Antibody Fv design against a mycobacterial transglycosylase SLT domain

The target was a transglycosylase SLT domain-containing protein from Mycobacteriaceae, and the sequence used may be one domain of it. The site spanned several helices and their neighbouring loops, with a mix of aromatic, small and charged side chains. All structures and binding effects described here were predicted by computation, and none was measured in a laboratory.

Target sequence: MAAIRKALDIKGIHDPAARARWERGMDLVARRESNYNANAINNWDSNAARGTPSKGAFQFIAPTFAAYHQPGTSRDIHNLVAQACAFINYAMGRYGVAVDASNLADRIQQADPRRSPKGY

Starting Fv: VH: EVQLLESGGGLVQPGGSLRLSCAASGFTFSDYLMSWVRQAPGKGLEWVSSINLVGNLSYYADSVKGRFTISRDNSKNTLYLQMNSLRAEDTAVYYCARDSKWSIKKVTGEPVWGQGTTVTVSS VL: QAVLTQPASLSASPGASASLTCTLRSGLSVGDYYIYWYQQKPGSPPQYLLRYLSDSDKQQGSGVPSRFSGSKDASANAGILLISGLQSEDEADYYCMIVQSNRWVFGGGTKLTVL

The two are predicted to dock like this:
């Protein structure tokens, strides 16, 4: 949770309602993906079978983490703040999530508490 | 078939402006991150700018920040580059490019490039 | 230090193989990146050849002959484009690229001459 708040600071997201929406959705994704385990490696999914295991709290493959990496944060895929920043960049870039997160739950099922977990 | 077609290049004096367009067809334009890449005569490829799917997040090379603005109109399947305060070193062929589809857990698809449009900045 | 370094030129004979390298600067690990490869002939736009992360995660561009393949040399921190059975039409400039921190980063390119 502290890593998510720091990531929102780094991304310049200051509106309290926007921050609350980002925090709720991102907390749910991190819990569903790895339960906040920064060292999580999923060796049993289809990505691991292809030799590209998902890693970290948000379960990035290495090249996607590098592509959405936030300048000024750690390049270590296991760094929680860096992963949280990369998730925000990914949500906005890939799913068109608004900066105020008004559509976060609608665009990303894994971030929607009303819907069951889904790979994203 | 996937196609990208650039237009709007030409001869312009230093300090002038041009607006490049890139017409996309053969794919769902709003599903892809789009980029501009340029190549000065006799030189290598230089990434210029990228824009996300909805157009609310953009990235720029340091050499063009504050002078160039990338935009897109998803209803017209068109990518734009507004180039202001042009300099001689901006002389290049400008390519429109579609990215691969990047997701948190995989990358699919492939990049596609247009034919390019030539910008010449000269007095 | 450049992020990606490619030799400026390489020569090889028809029918032989050419091995083009794309070296990442220290502090980056080649294992963490898709290495994209492009071919460019004079007067033409770049053409996508392939991307390579690993033998189990790679993609050949549409219409690209199987004699083009990608690999990595981890000890050299380099991506490799292998062109086997060289033909005269393979004479071109070859660029590598990675995506890093929301930017496309190109190598300087290698001019391949087929003699």
């Amino acid at each position: 949770m502290a890593a998510i708040r720091k990531a929102l600071d780094i991304k310049g997201i200051h509106d309290p309602a926007a921050r609350a929406r980002w925090e709720r959705g991102m907390d749910l994704v991190a819990r569903r993906e790895s339960n906040y385990n920064a060292n999580a490696i999923n060796n049993w999914d289809s990505n691991a079978a292809r030799g590209t295991p998902s890693k970290g709290a948000f379960q990035f493959i290495a090249p996607t983490f590098a592509a959405y990496h936030q300048p000024g944060t750690s390049r270590d895929i296991h760094n929680l703040v860096a992963q949280a920043c990369a998730f925000i960049n990914y949500a906005m870039g890939r799913y068109g999530v608004a900066v105020d997160a008004s559509n976060l739950a609608d665009r990303i099922q894994q971030a929607d508490p009303r819907r069951s977990p889904k790979g994203y | 078939e996937v196609q990208l077609l650039e237009s709007g290049g030409g001869l312009v004096q230093p300090g002038g402006s041009l607006r490049l367009s890139c017409a996309a067809s053969g794919f769902t334009f709003s599903d892809y991150l789009m980029s501009w890449v340029r190549q000065a005569p006799g030189k290598g490829l230089e990434w210029v700018s990228s824009i996300n799917l909805v157009g609310n997040l953009s990235y720029y090379a340091d050499s063009v920040k504050g002078r160039f603005t990338i935009s897109r109109d998803n209803s017209k399947n068109t990518l734009y580059l507004q180039m202001n305060s042009l300099r001689a070193e901006d002389t290049a062929v400008y390519y429109c490019a579609r990215d691969s589809k990047w997701s948190i857990k995989k990358v699919t698809g492939e990049p596609v490039w247009g034919q390019g449009t030539t910008v010449t900045v000269s007095s | 230090q450049a992020v990606l370094t490619q030799p400026a030129s390489l020569s090889a004979s028809p029918g032989a193989s050419a091995s083009l390298t794309c070296t990442l600067r220290s502090g980056l690990s080649v294992g963490d990146y898709y290495i994209y490869w492009y071919q460019q002939k004079p007067g033409s736009p770049p053409q996508y050849l392939l991307r390579y992360l690993s033998d189990s995660d790679k993609q050949q561009g549409s219409g690209v002959p199987s004699r083009f393949s990608g690999s990595k040399d981890a000890s050299a921190n380099a991506g490799i484009l292998l062109i086997s059975g060289l033909q005269s039409e393979d004479e071109a400039d070859y660029y590598c690229m990675i995506v890093q921190s929301n930017r496309w980063v190109f190598g300087g390119g290698t001019k391949l001459t087929v003699l």

Antibody residues are marked HC (heavy chain) or LC (light chain), and unmarked residues belong to the target. Numbering runs sequentially along each chain. Each candidate was built on and compared with the baseline, the best design up to that point.

In the starting model, CDR-H3 lay against F60, P63, T64, Y90 and their neighbours, while CDR-H2 followed the stretch from M92 to G96. The light chain covered R50 to T52 and parts of the segment from A62 to R75.

1. LC Y33E + LC Q100W was predicted to bind worse and was dropped. In the starting design, LC Y33 in CDR-L1 rested on A66, and LC Q100 in CDR-L3 lay against R75. The mutant could not be placed reliably on the target, so its contacts were unknown. Either a charge beside the nonpolar A66 or a bulky ring beside R75 might have been responsible.

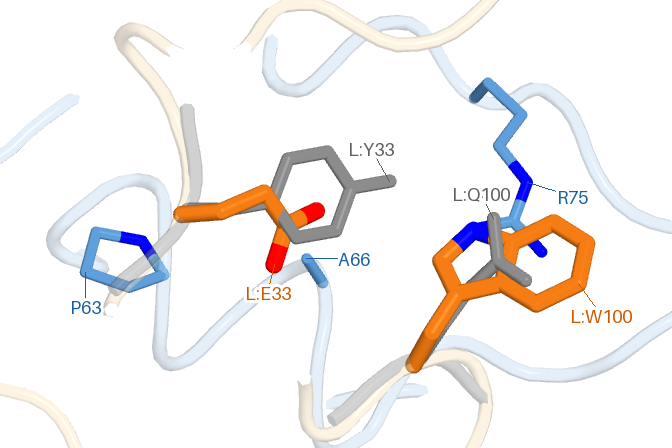
LC Y33E + LC Q100W near P63, A66 and R75, with old side chains in gray, new ones in orange and target residues in blue. The close-ups each come from a single predicted structure, whose polar contacts are dashed; the text goes by what most predictions agree on, which may be fewer bonds.

2. HC L53W, in CDR-H2, left predicted binding about the same. The leucine had leaned on R94. The tryptophan kept that contact, reached Y95 and hydrogen-bonded to the R94 backbone, while LC L28 came against R75 elsewhere. The extra contacts brought no evident advantage, and the leucine stayed.

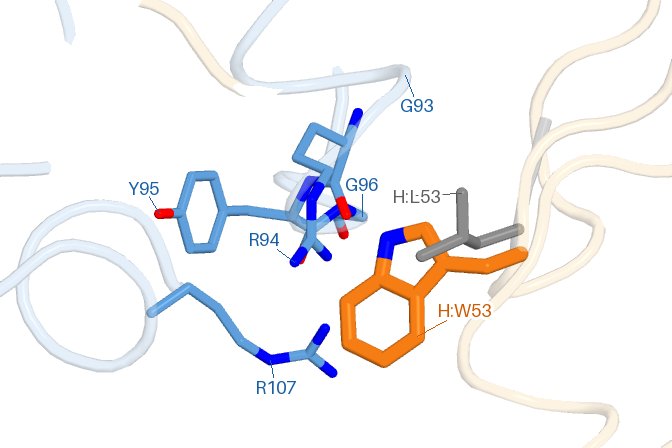
HC L53W beside target G93, R94, Y95 and G96.

3. With LC Y33F, the Fv was predicted to bind much as before. Both rings sat on A66, which suggested that the tyrosine hydroxyl added little in this baseline. The mutation was not kept.

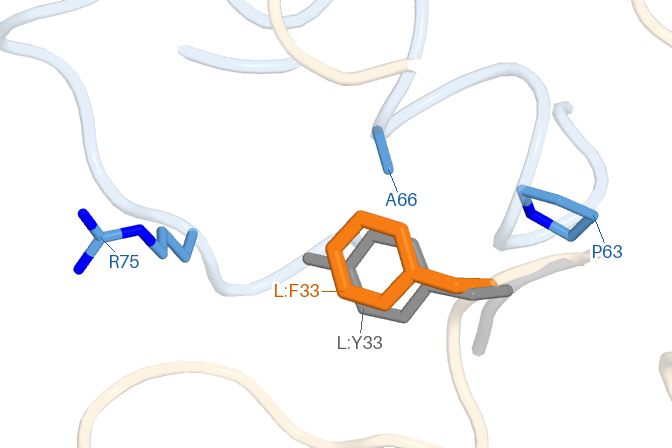
LC Y33F with target P63, A66 and R75.

4. LC L53F + LC S101A made no clear difference to predicted binding. In CDR-L2, the phenylalanine added A62 to the leucine's contacts with T52 and P63. In CDR-L3, the alanine lost the serine's hydrogen bond to H69 but stayed on P71, and its backbone bonded to A67 as well as A66. Elsewhere, HC D31, HC N56 and LC L28 gained contacts, and LC D32 left A62. Gains and losses may have cancelled, and neither mutation was retained.

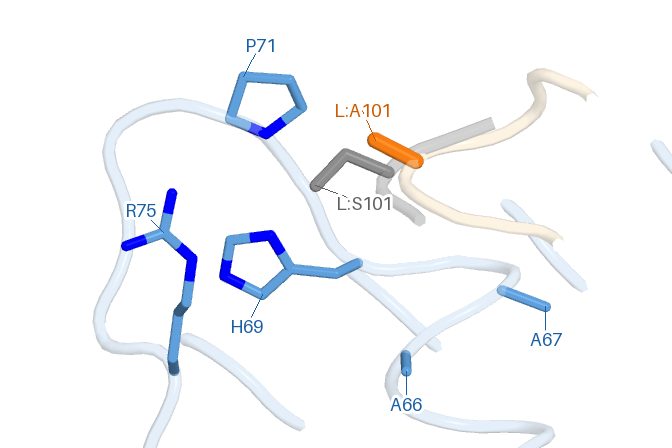
LC S101A among target A66, A67, H69 and P71.

5. The CDR-H3 pair HC I104T + HC K105T was predicted to bind about as well as the baseline. HC T104 kept the isoleucine's contacts with F60, Y90 and Y120 and its backbone bond to I61, but lost F87 and the hydrogen bond to Y90. HC T105 gave up the salt bridge to E33 and kept the backbone bond to N47. The surviving backbone bonds may have been enough to hold the loop in place. The baseline was unchanged.

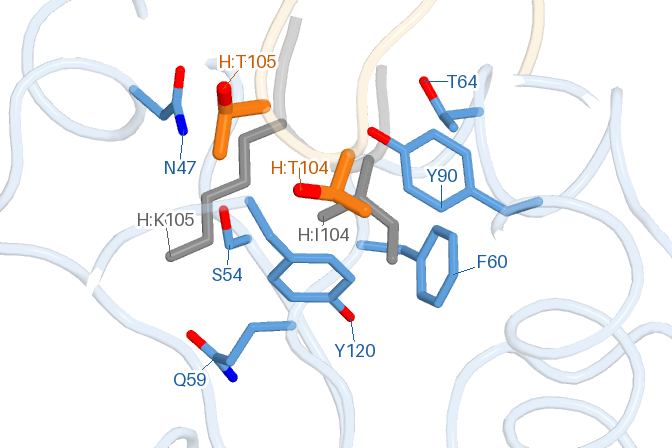
HC I104T + HC K105T with target N47, F60, Y90 and Y120.

6. LC S56Y, in CDR-L2, had no clear effect on predicted binding and was set aside. The serine had touched R50 and hydrogen-bonded to the backbones of R50 and G51, whereas the tyrosine found no stable partner. Those bonds were probably worth little, as is common where water can replace them.

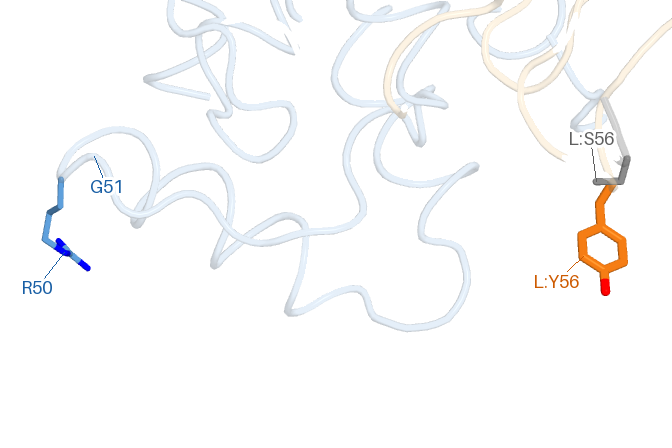
LC S56Y next to target R50 and G51.

7. For HC K105N, predicted binding was about level with the baseline. Both the salt bridge to E33 and the backbone bond to N47 disappeared, and the shorter asparagine only grazed I61. Together with candidate 5, this suggested that the charge pair with E33 was dispensable. With nothing gained, the lysine remained.

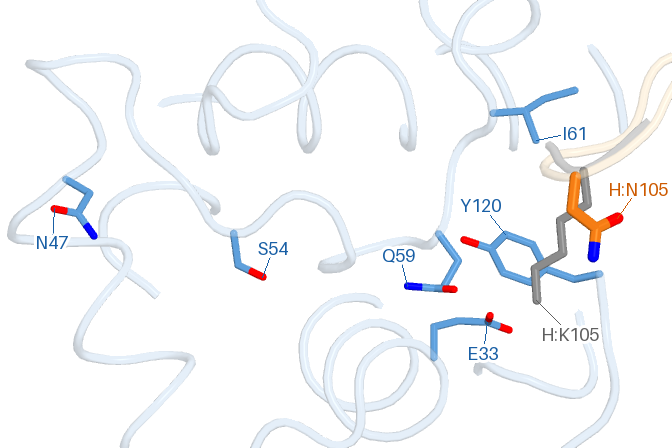
HC K105N near target E33, N47, I61 and Y120.

8. LC Y34F, in CDR-L1, was predicted to bind neither better nor worse. Either ring lay against P63, a common pairing of an aromatic face with proline that does not require a hydroxyl. The tyrosine was left in place.

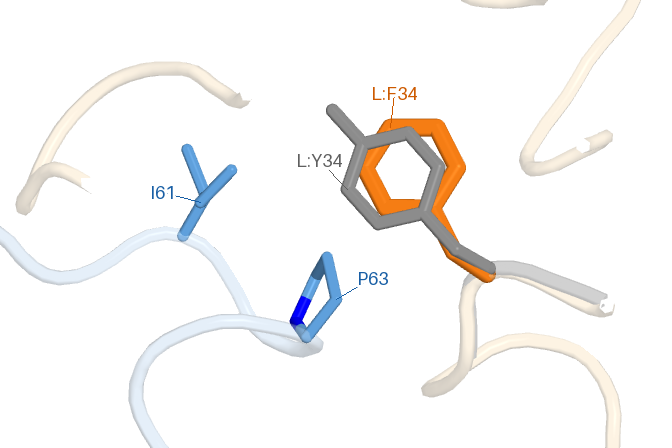
LC Y34F beside target I61 and P63.

9. HC L53I + HC W102F was predicted to bind better and became the baseline. In CDR-H2, the isoleucine lay against Y95, where the leucine had touched R94. In CDR-H3, the phenylalanine met the same residues as the tryptophan: P63, T64, A67 and Y68. LC L28 also settled against R75, although that had happened without benefit in candidates 2 and 4. The smaller ring or the differently branched side chain may have fitted more comfortably, but neither mutation was tested alone.

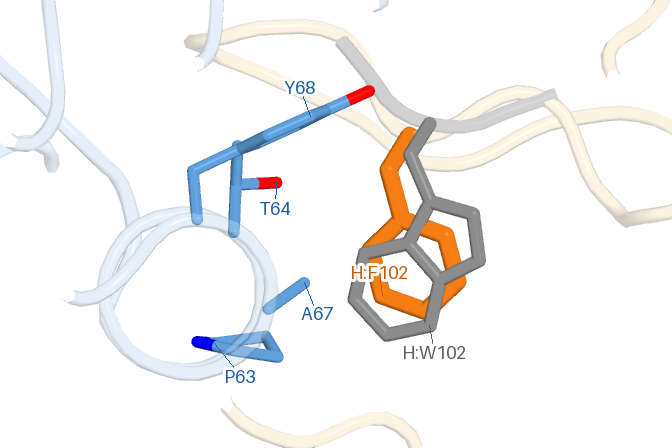
HC W102F against target P63, T64, A67 and Y68.

10. With LC Q100D added, the design was predicted to bind better. In the baseline, this CDR-L3 glutamine only brushed A66, A67 and R75. The aspartate formed a salt bridge with R75, and LC Y33 gained a hydrogen bond to the same arginine. Pairing that positive charge apparently outweighed the loss of contact between HC F102 and Y68 and of a bond from LC S101 to the H69 backbone. The mutation was carried forward.

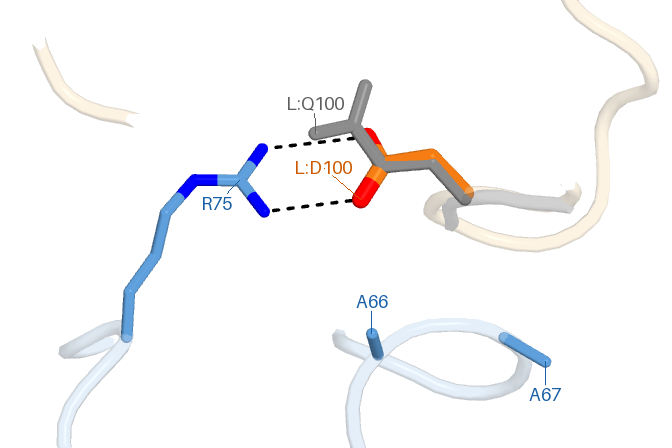
LC Q100D with target A66, A67 and R75.

11. HC S103D, in CDR-H3, gave a candidate predicted to bind better, and it joined the baseline. The serine had been hydrogen-bonding to R94. The aspartate made a salt bridge there instead, added a hydrogen bond to Y95 and kept the backbone bond to T64. A carboxylate plausibly suited this spot because R94 also had the positive HC K101 close by. Elsewhere, HC L33 met G93, HC F102 regained Y68, and HC I104 touched F87 while losing its backbone bond to Y90.

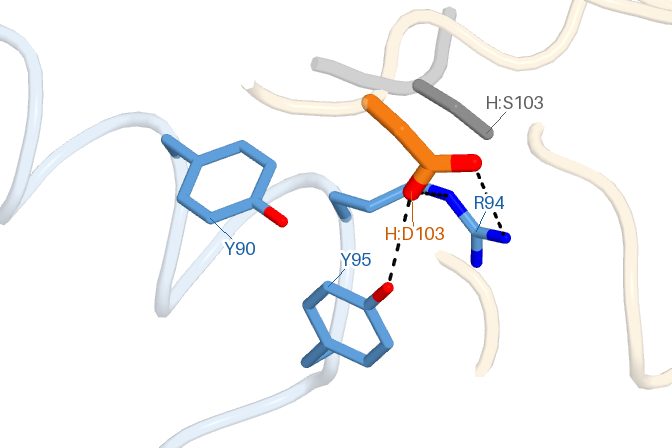
HC S103D near target Y90, R94 and Y95.

12. LC S101R did not noticeably shift predicted binding. The arginine preserved the serine's backbone bonds to A66 and A67, its hydrogen bond to H69 and its contact with P71. It also lay along H69, but brought a positive charge near R75. HC I104 recovered its bond to Y90, while HC L33 left G93 and HC F102 left Y68. These changes may have balanced out, and the serine was retained.

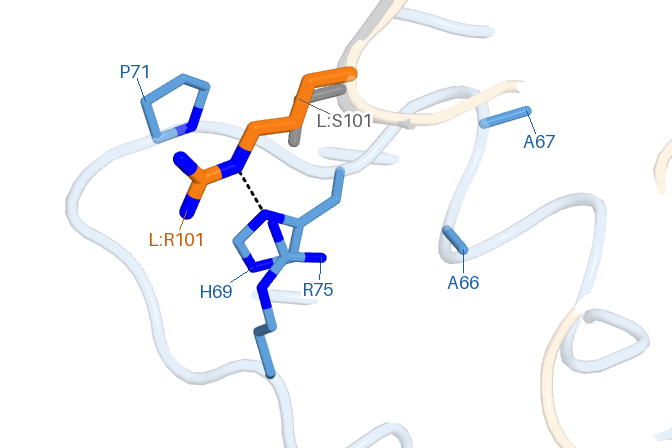
LC S101R among target A66, A67, H69, P71 and R75.

13. The LC D100Y candidate was predicted to bind worse. The tyrosine lay against R75 and hydrogen-bonded to it, but the salt bridge was gone. So were the bonds from HC N56 to the G96 backbone and from LC S101 to A67. Neutral contact with R75 seemed a poor substitute for an opposite charge, and the aspartate stayed.

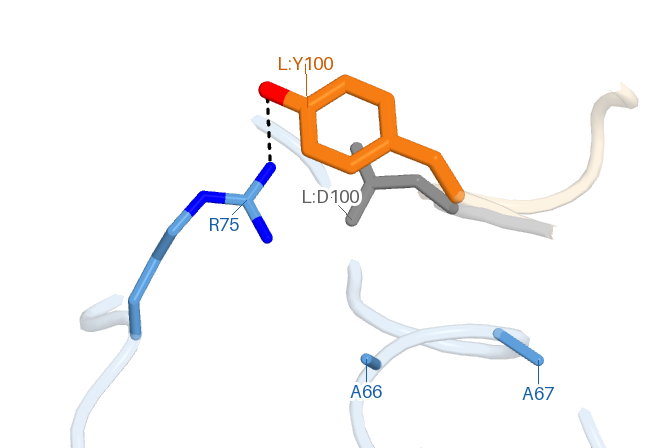
LC D100Y beside target A66, A67 and R75.

14. HC K105N, tried on the updated baseline, was predicted to bind about the same. This time the asparagine kept the lysine's backbone bond to N47 and its contact with Y120, though it again lacked the E33 salt bridge. HC I104 gained a backbone bond to Y90, and HC N56 lost its bond to G96. The charge at this position once more appeared unimportant, and the mutation was not adopted.

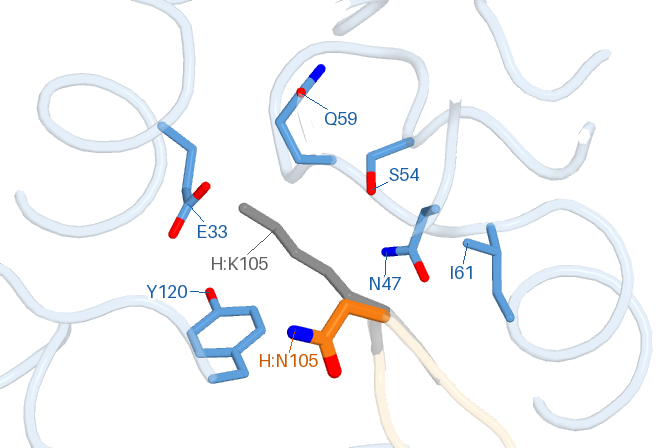
HC K105N with target E33, N47, Q59 and Y120.

15. LC D100Q, which restored the starting residue, was predicted to bind worse and was discarded. The glutamine merely skimmed A66, A67 and R75. The salt bridge and the LC Y33 hydrogen bond to R75 both vanished, while LC S101 regained its bond to the H69 backbone. HC N56 also lost its bond to G96, but candidate 14 had tolerated that, so the loss of the interactions with R75 was the likelier cause.

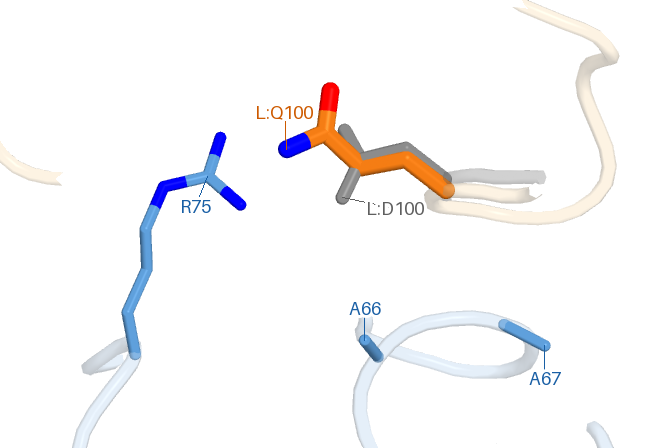
LC D100Q near target A66, A67 and R75.

16. After HC F102I, predicted binding was essentially unchanged. The isoleucine lost the phenylalanine's contact with P63, still covered T64, A67 and Y68, and made a backbone hydrogen bond to Y68. This patch appeared to accept a branched hydrophobic side chain as readily as a phenyl ring. The baseline kept the phenylalanine.

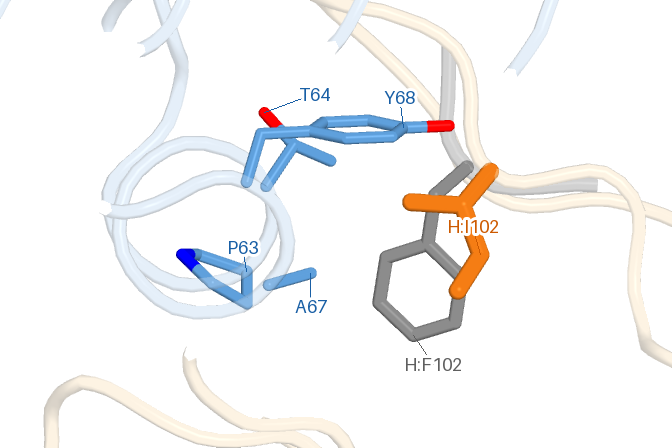
HC F102I against target P63, T64, A67 and Y68.

17. HC N56Y, in CDR-H2, was predicted to bind on a par with the baseline and was not kept. The asparagine had bonded only to the G96 backbone. The tyrosine bonded to the backbones of G96, V97 and A98 and rested on V97 and A98. The contacts did not explain why this wider footprint brought no gain.

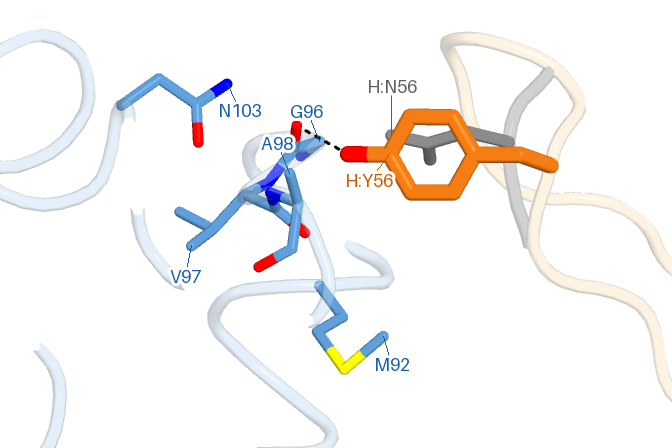
HC N56Y beside target M92, G96, V97 and A98.

The best design overall was candidate 11, carrying HC L53I + HC W102F + HC S103D + LC Q100D. It was predicted to bind far better than the starting Fv, and its interface was modelled with confidence.

Final Fv: VH: EVQLLESGGGLVQPGGSLRLSCAASGFTFSDYLMSWVRQAPGKGLEWVSSINIVGNLSYYADSVKGRFTISRDNSKNTLYLQMNSLRAEDTAVYYCARDSKFDIKKVTGEPVWGQGTTVTVSS VL: QAVLTQPASLSASPGASASLTCTLRSGLSVGDYYIYWYQQKPGSPPQYLLRYLSDSDKQQGSGVPSRFSGSKDASANAGILLISGLQSEDEADYYCMIVDSNRWVFGGGTKLTVL

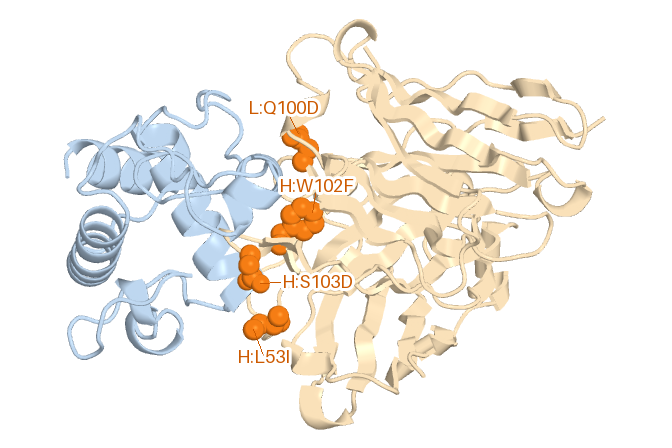
The whole final complex, with the target in pale blue, the Fv in pale orange and the side chains that differ from the start as orange spheres.

The predictions most clearly favored acidic side chains facing two target arginines: aspartate at HC 103 for R94 and the adjacent Y95, and aspartate at LC 100 for R75. Each helped as a single mutation. Not every salt bridge mattered, since the one from HC K105 to E33 was repeatedly removed without a clear predicted cost.

The hydrophobic centre of the modelled interface lay in CDR-H3. Phenylalanine or isoleucine suited HC 102, over T64, A67 and Y68, although the gain over tryptophan was seen only alongside isoleucine at HC 53. HC I104 sat among F60, F87, Y90 and Y120, and threonine was tolerated there in a double mutant. Backbone bonds from CDR-H3 to I61 and T64, and from CDR-L3 to A66 and A67, accompanied this core, as did aromatic rings at LC 33 and LC 34 over A66 and P63.

Larger aromatic residues at HC 53, HC 56, LC 53 and LC 56 brought no predicted benefit in the candidates tried, even where they added contacts. The changes to avoid, according to the predictions, were replacing the LC 100 aspartate with a neutral residue such as glutamine or tyrosine, and the combination LC Y33E + LC Q100W.